The target is bacterial dihydrofolate reductase.

Target sequence: MTSPPNSPALTLIVALSENRVIGREGDMPWRQSGDLKRFKALTMGHPILMGRKTFESIGRPLPGRRMIVVTRQSTLAGAPEVCHSLPEAIAAAQSVTTEHADQAPFVIGGGEIYRLALPLADRIYLTRIHATIDGDTHFPDLPEGQWRQVSRERHPADSRNQYDYSFEEWTRIAPAADQ

Starting minibinder sequence: MEEFSINEFYYLVHMLPPDSQAPAIERLEDNPDEAFRYFQRFRERGLSPEEAIAEVAAKLAAR

Folding the sequences together gives this model.
């Protein structure tokens, strides 16, 4: 493939509460089938990058997604691919050896990995759960002036979704075009 | 034996089965507490999470 990719270099995908909780004691503190369907649809066919605790919570390979786990351990039971830093994992994900080489990698958590990835990311697919939830893991605040919401779609709670929720897309603000 | 919360169970229900099983997966969402109880029973019998999800889907489809 000789053309440059049109996709962003790195995408974060996250579901968070109004108070920015993403987890509690290694568990998701909600049941939101609409978010899970969106997550699967957006990540299918993409590399997904995660920390050790997130991988251990999933516990197994996910079909159709190349899983790359960032950990200081030399091996991790059940993990298909291990890297020792986020830059290493990004480089591995951006390999041009497959027909999906120009699809952006997704960072899927946890809190520490999101914090490290946020300065490097170009896009966030964010699901906002419209509730205040007790939890111990949070998504970092977006730095002021660096991110723009490009879309928002609100969905009501129902029998399969405990809370109202919104799908949001955020992109990094490009430098001024005066040059 | 790995213990799962109901929320973790539903995460796996969406992530593990092939797309061809989507209609059966919809039935699990309609009966969340019942589906989770069957899942737990199959897990206690030694089935992997993947095997247990498939068995729950089959059981709910057959009734």
């Amino acid at each position: 493939m000789t053309s440059p990719p049109n996709s962003p270099a790195l995408t974060l995908i996250v579901a968070l509460s109004e108070n920015r909780v993403i987890g509690r004691e290694g568990d998701m503190p909600w049941r939101q089938s609409g978010d899970l369907k969106r997550f699967k649809a957006l990540t299918m066919g993409h590399p997904i990058l995660m920390g050790r605790k997130t991988f251990e919570s999933i516990g197994r390979p996910l079909p159709g997604r190349r899983m790359i786990v960032v950990t200081r351990q030399s091996t991790l039971a059940g993990a298909p691919e291990v890297c020792h830093s986020l830059p290493e994992a990004i480089a591995a994900a951006q390999s041009v050896t497959t027909e999906h080489a120009d699809q952006a990698p997704f960072v899927i958590g946890g809190g520490e990995i999101y914090r490290l990835a946020l300065p490097l990311a170009d896009r966030i697919y964010l699901t906002r759960i419209h509730a205040t939830i007790d939890g111990d893991t949070h998504f970092p605040d977006l730095p002021e002036g660096q991110w723009r919401q490009v879309s928002r779609e609100r969905h009501p709670a129902d029998s399969r979704n405990q809370y109202d929720y919104s799908f949001e897309e955020w992109t990094r603000i490009a430098p001024a075009a005066d040059q | 034996m790995e213990e799962f919360s109901i929320n973790e169970f539903y995460y796996l229900v969406h992530m593990l089965p092939p797309d061809s099983q989507a209609p059966a997966i919809e039935r699990l969402e309609d009966n969340p507490d019942e589906a989770f109880r069957y899942f737990q029973r199959f897990r206690e019998r030694g089935l992997s999470p993947e095997e247990a999800i498939a068995e729950v889907a089959a059981k709910l489809a057959a009734r």

Every structure and binding outcome here comes from computational prediction, and nothing has been measured.

The short version for F4Y: likely better binding. In a binder loop, F4 only grazes the target's R60. Y4 also makes light contact, but along a longer stretch of the target, from S57 through I58 and G59 to R60, and the binder's Y11 gains packing against target L62. Tyrosine keeps the aromatic ring and adds a hydroxyl, which may suit this partly polar surface. The variant becomes the current lead.

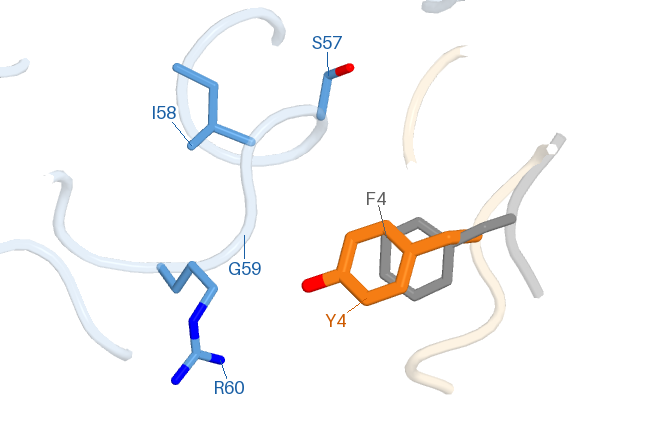
F4Y beside target S57, I58, G59 and R60, with the old side chain in gray, the new one in orange and target residues in blue. Here and below, any dashes link polar atoms that lie close in one sampled model; the description keeps to bonds found in a majority of the models.

Following N7Y+E29I, the binder is predicted to bind far more weakly. In the current lead, N7 on helix 1 hydrogen-bonds to the backbone of target M28, while E29 on helix 2 hydrogen-bonds to target S33 and rests against R160. The variant has no reliable placement on the target, so its contacts cannot be read. Losing either polar interaction could be responsible, and both mutations are dropped.

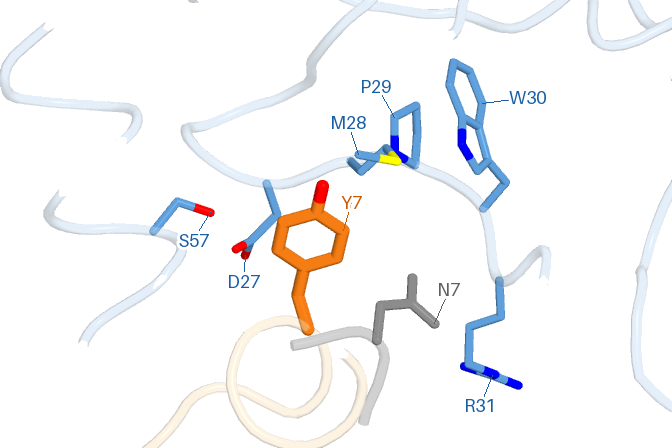
N7Y with target D27, M28, P29, W30, R31 and S57.

Scoring H14K+E50W suggests much poorer binding to the target. The binder's H14, on helix 1, nestles against target S33, L36 and K37, with a hydrogen bond to S33 and a backbone hydrogen bond to K40. Its E50, on helix 4, forms a salt bridge with target R60. No dependable complex emerges for the variant. Lysine would bring positive charge near target K37, and tryptophan cannot form the salt bridge, but the two effects cannot be separated here. Neither mutation is kept.

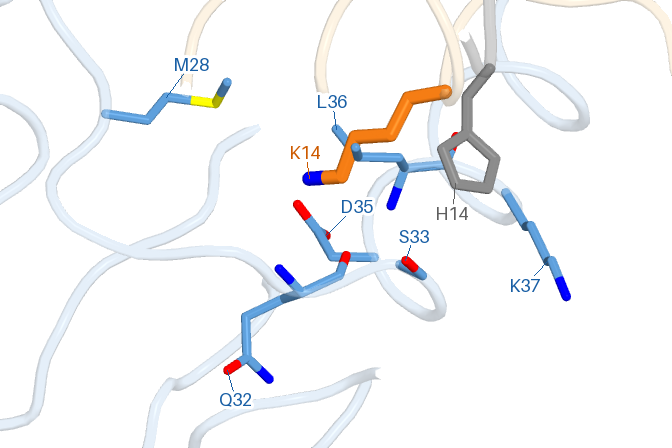
H14K, with the variant laid onto the earlier design's pose, near target S33, D35, L36 and K37.

Within the binder, the H14V change sharply decreases predicted affinity for the target. The bound arrangement again becomes uncertain, this time from a single mutation. Valine is short, branched and nonpolar, so it probably reproduces neither the ring's fit against target L36 and K37 nor its hydrogen bond to S33. The current lead keeps H14.

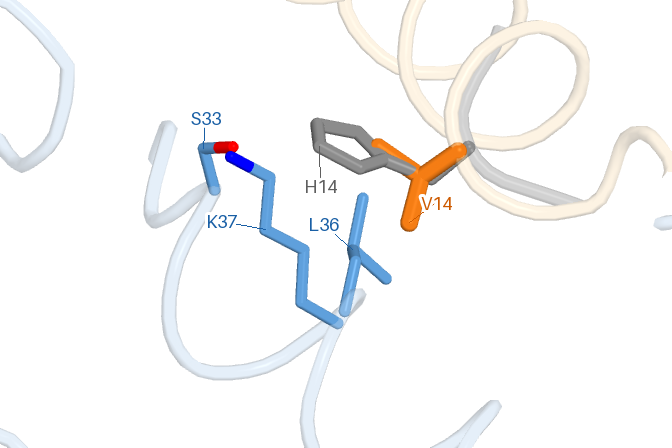
H14V beside target S33, L36 and K37.

Versus the current lead, the N7L variant is probably the weaker binder by far. Leucine is close to asparagine in size but lacks the amide that hydrogen-bonds to the backbone of target M28, and the variant cannot be placed with confidence. This suggests that the position needs hydrogen bonding as well as fit, since covering a backbone polar group without giving it a partner is costly. The binder's N7 stays.

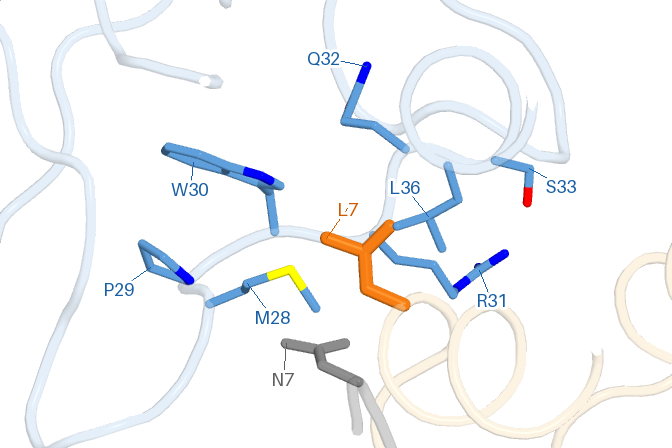
N7L, with the variant laid onto the earlier design's pose, near target M28 through S33 and L36.

The short version for P49Y: likely much worse binding. The binder's P49 lies in helix 4 against target R60, and with tyrosine there no trustworthy binding geometry is found. The larger ring may crowd the arginine, or the helix may depend on proline's constrained backbone; the contacts do not settle this. The mutation is set aside.

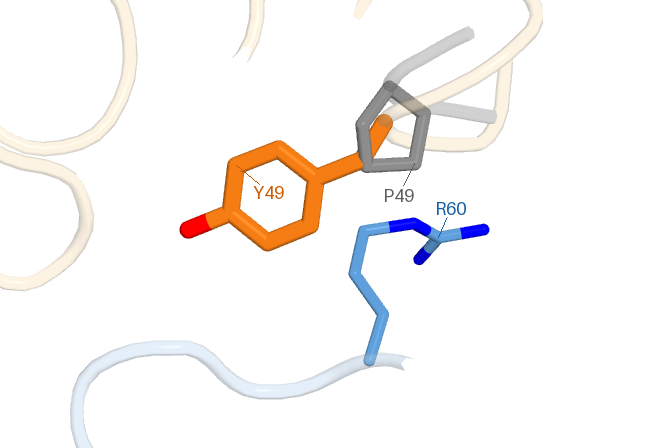
P49Y and target R60, with the variant laid onto the earlier design's pose.

Following E26Y, the binder is expected to hold the target far more weakly. E26, on helix 2, lies against target R160 and engages it through both a salt bridge and a backbone hydrogen bond. How the variant would dock is unclear. Trading a flexible acid for a bulky neutral ring plausibly removes a charge pairing that steadies this helix on the target, and E26 is retained.

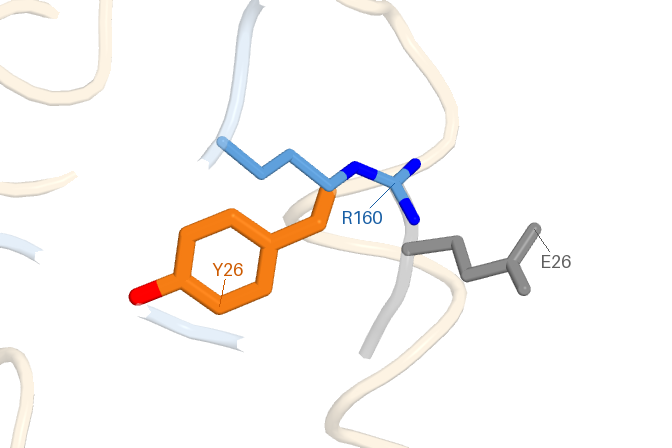
E26Y beside target R160.

Scoring L12Y+E26Y suggests far poorer binding. The binder's L12, on helix 1, normally leans on target R60, while its E26 pairs with target R160. This variant also lacks a credible bound model. Because E26Y alone produces a large predicted loss, the result says little about L12Y except that it offers no rescue. Both are discarded.

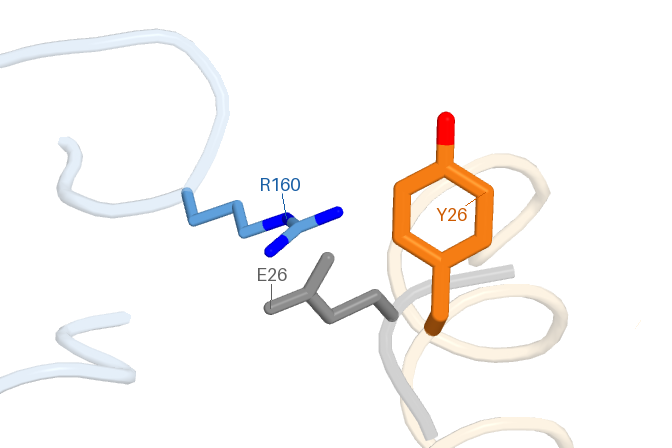
E26Y in the L12Y+E26Y variant, beside target R160.

Within the binder, the N7T+M15Q change greatly decreases computed affinity. Both positions lie on helix 1, where N7 bonds to the backbone of target M28. The binder's M15 sits against target L36, F39 and K40, with a backbone hydrogen bond to R65. The variant's position on the target is unresolved. Threonine may be too short to make asparagine's bond, and glutamine would put a polar amide on a largely hydrophobic patch. Either could explain the loss, and neither is carried forward.

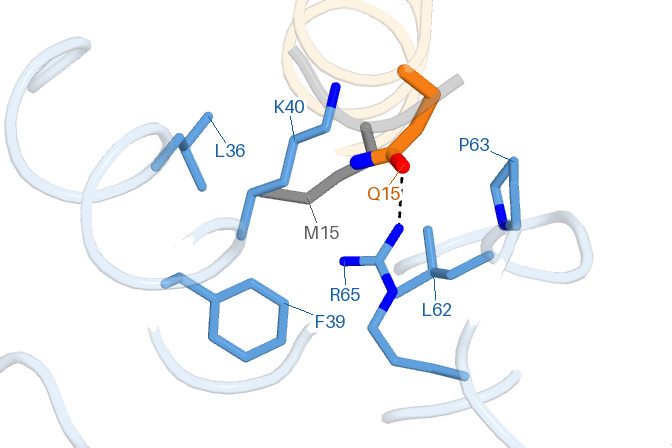
M15Q among target L36, F39, K40, L62, P63 and R65.

Versus the current lead, the E2K variant is probably the stronger binder. In that lead, E2 in the binder's opening loop has no consistent contact with the target. K2 settles against target S57, and the binder's Y11 gains contact with target F39. Reversing the charge may help near the target's acidic E56, although no salt bridge appears. E2K joins F4Y in the current lead.

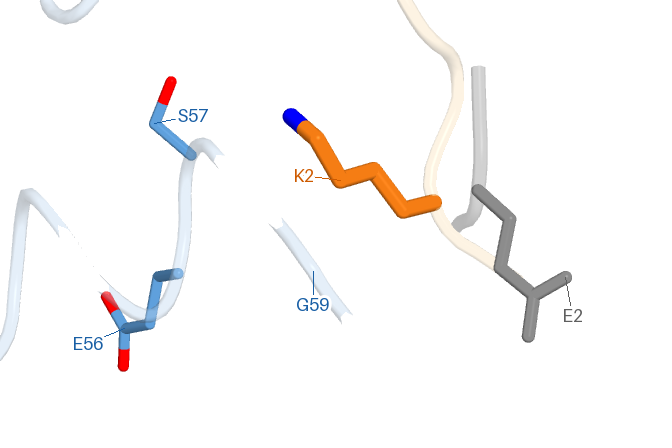
E2K beside target E56, S57 and G59.

The short version for Y11F+E29Q: likely better binding. On helix 1, Y11 contacts target M28, L36, F39, I58 and L62, and F11 keeps all but M28 in this model. Removing a hydroxyl should make the ring easier to bury among such nonpolar residues. On helix 2, Q29 preserves the hydrogen bond to target S33 and the packing against R160, but gives up a salt bridge that E29 makes with that arginine. The binder's M15 also loses its backbone hydrogen bond to target R65. This variant alone cannot divide the credit, and both mutations enter the current lead.

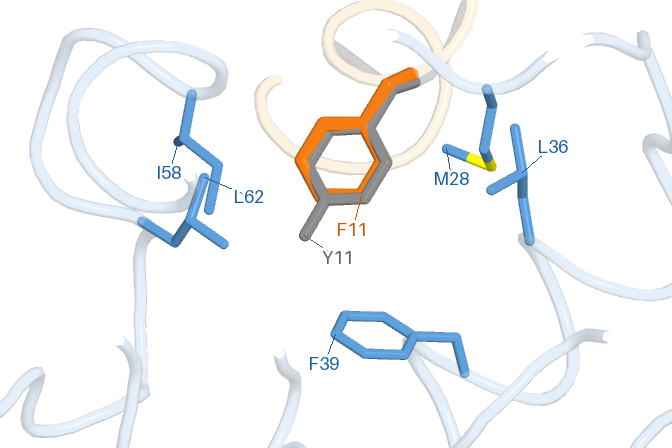
Y11F among target M28, L36, F39, I58 and L62.

Following Q29E, the binder is predicted to bind about as strongly as before. The reversal restores the salt bridge to target R160 and the backbone bond from binder M15 to target R65, while binder N7 loses a hydrogen bond to target R31. Glutamate and glutamine both bond to target S33, so the charge seems optional here. By implication, Y11F supplies the preceding gain. The current lead keeps Q29.

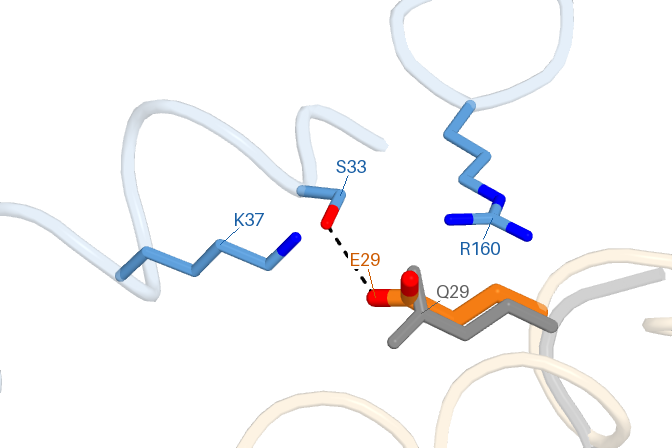
Q29E beside target S33, K37 and R160.

Scoring M15V suggests essentially unchanged binding. The binder's M15 now touches target L36, F39, K40 and L62. The shorter valine reaches only F39 and L62 but regains the backbone hydrogen bond to target R65, while binder H14 loses its own to target K40. A smaller hydrophobic side chain appears sufficient on this patch. With no predicted advantage to valine, M15 stays.

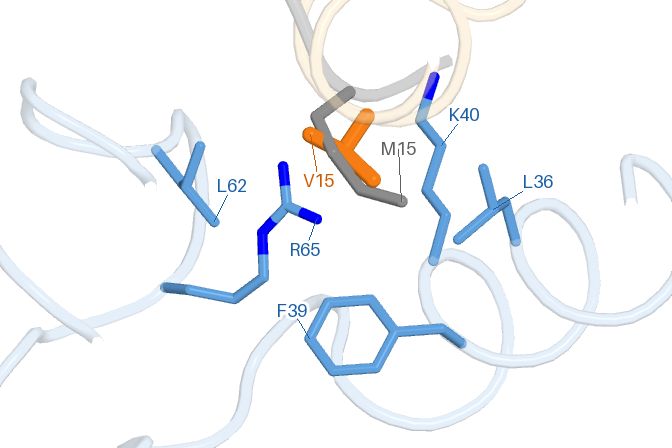
M15V among target L36, F39, K40, L62 and R65.

Within the binder, the K2P change decreases modelled affinity. In the current lead, K2 hydrogen-bonds to the backbone of target E56 and lies along S57 and G59, whereas proline makes no lasting contact. Packing also disappears between binder E8 and target S57, and between binder L16 and target P63. Proline lacks lysine's reach and cannot donate a hydrogen bond, which probably loosens this edge of the interface. K2 is kept.

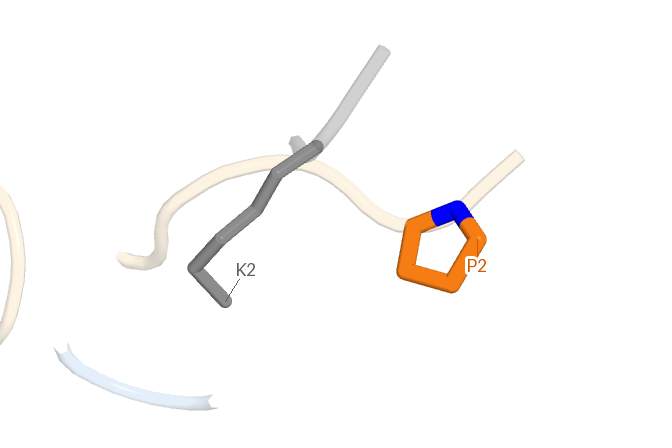
K2P, with the old binder laid onto the new pose and no target residue close enough to be drawn.

Versus the current lead, the E50S variant is probably an equally good binder. On helix 4, E50's packing and salt bridge with target R60 give way to a hydrogen bond from serine, and the binder's neighbouring P49 comes into contact with the same arginine. These contacts may compensate for the missing charge. Together with H14V, this hints that H14K could account for the H14K+E50W result, though tryptophan is very different from serine. E50 remains.

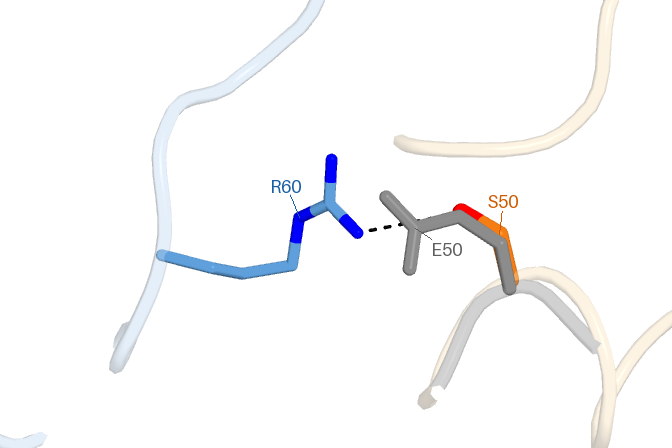
E50S beside target R60.

The short version for D30Q: likely no change in binding. D30, on helix 2, forms a salt bridge with target R160, while glutamine simply rests against it. Binder P32 gains contact with target R31, but binder E26 loses its salt bridge to target K37 and its backbone bond to R160, and binder Q29 loses its bond to target S33. This polar region apparently tolerates some rearrangement. The current lead is unchanged.

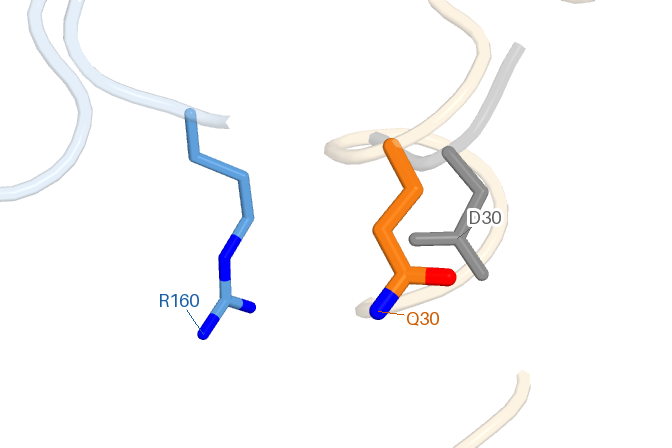
D30Q beside target R160.

Following Y10L+L28E, the binder is expected to bind about as well as before. Y10, on helix 1, covers target R31, S33 and L36, while leucine touches only R31. Binder position 28, on helix 2, makes no sustained target contact with either side chain. Elsewhere, binder M15 and P49 regain contacts with target R65 and R60 respectively, and binder E26 loses its salt bridge to target K37. The tyrosine's wider coverage seems dispensable, but neither mutation is adopted.

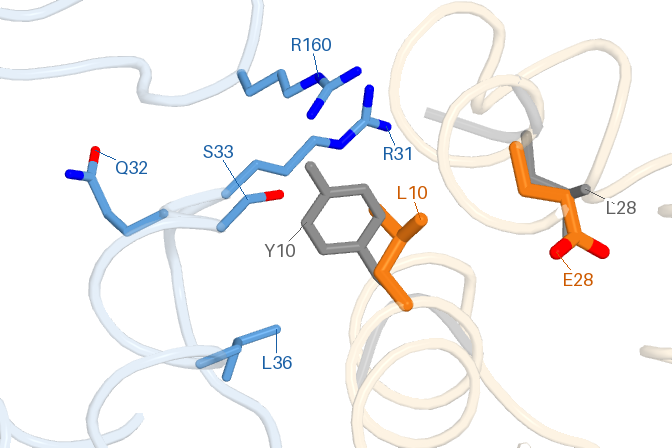
Y10L+L28E with target R31, Q32, S33, L36 and R160.

Scoring Y10F+P17M suggests better binding to the target. Like leucine, the binder's F10 keeps only the contact with target R31. In the loop after helix 1, M17 makes the same backbone hydrogen bond to target K40 as P17. Binder N7 exchanges its hydrogen bond to target R31 for one to the backbone of W30, while binder K2 loses its bond to target E56 and its contact with G59. These shifts do not clearly explain the gain, and neither mutation is tested alone. Both are carried forward.

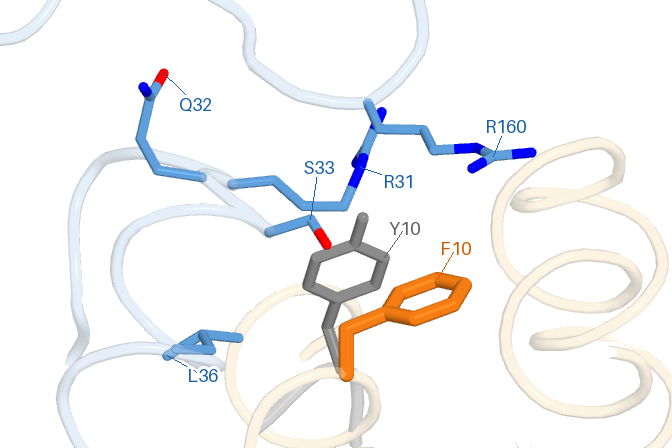
Y10F with target R31, Q32, S33, L36 and R160.

This variant is the best overall. It carries E2K+F4Y+Y10F+Y11F+P17M+E29Q, has a confidently modelled interface, and is predicted to bind far better than the starting design.

Final sequence: MKEYSINEFFFLVHMLMPDSQAPAIERLQDNPDEAFRYFQRFRERGLSPEEAIAEVAAKLAAR

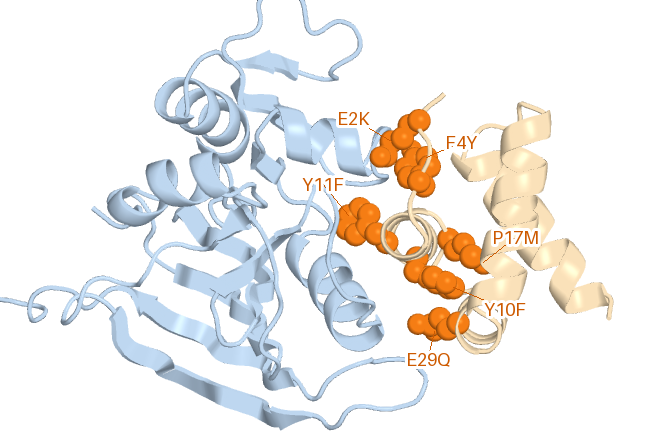
The final complex, with the target in pale blue, the binder in pale orange and the side chains that differ from the start as orange spheres.

Against this target, the predictions favor a binder whose helix 1 combines hydrophobic packing with well-placed hydrogen bonds. Phenylalanine at binder position 11 suits the patch formed by target M28, F39, I58 and L62, and either methionine or valine serves at position 15. The binder's N7 supplies an amide for the backbone of target M28 and W30, and its H14 supplies a polar ring for target S33, L36 and K37. Position 10 appears to need a side chain that packs against target R31, with phenylalanine favored when accompanied by M17.

Around that core, the predictions favor lysine at binder position 2 and tyrosine at position 4, facing target E56 to I58, and glutamate at position 26 to pair with target R160. Other salt bridges seem to matter less, since binder positions 29, 30 and 50 each accept a neutral polar residue. The changes to avoid, as modelled, are nonpolar replacements for the binder's N7 or H14, tyrosine in place of its E26 or P49, and proline at position 2.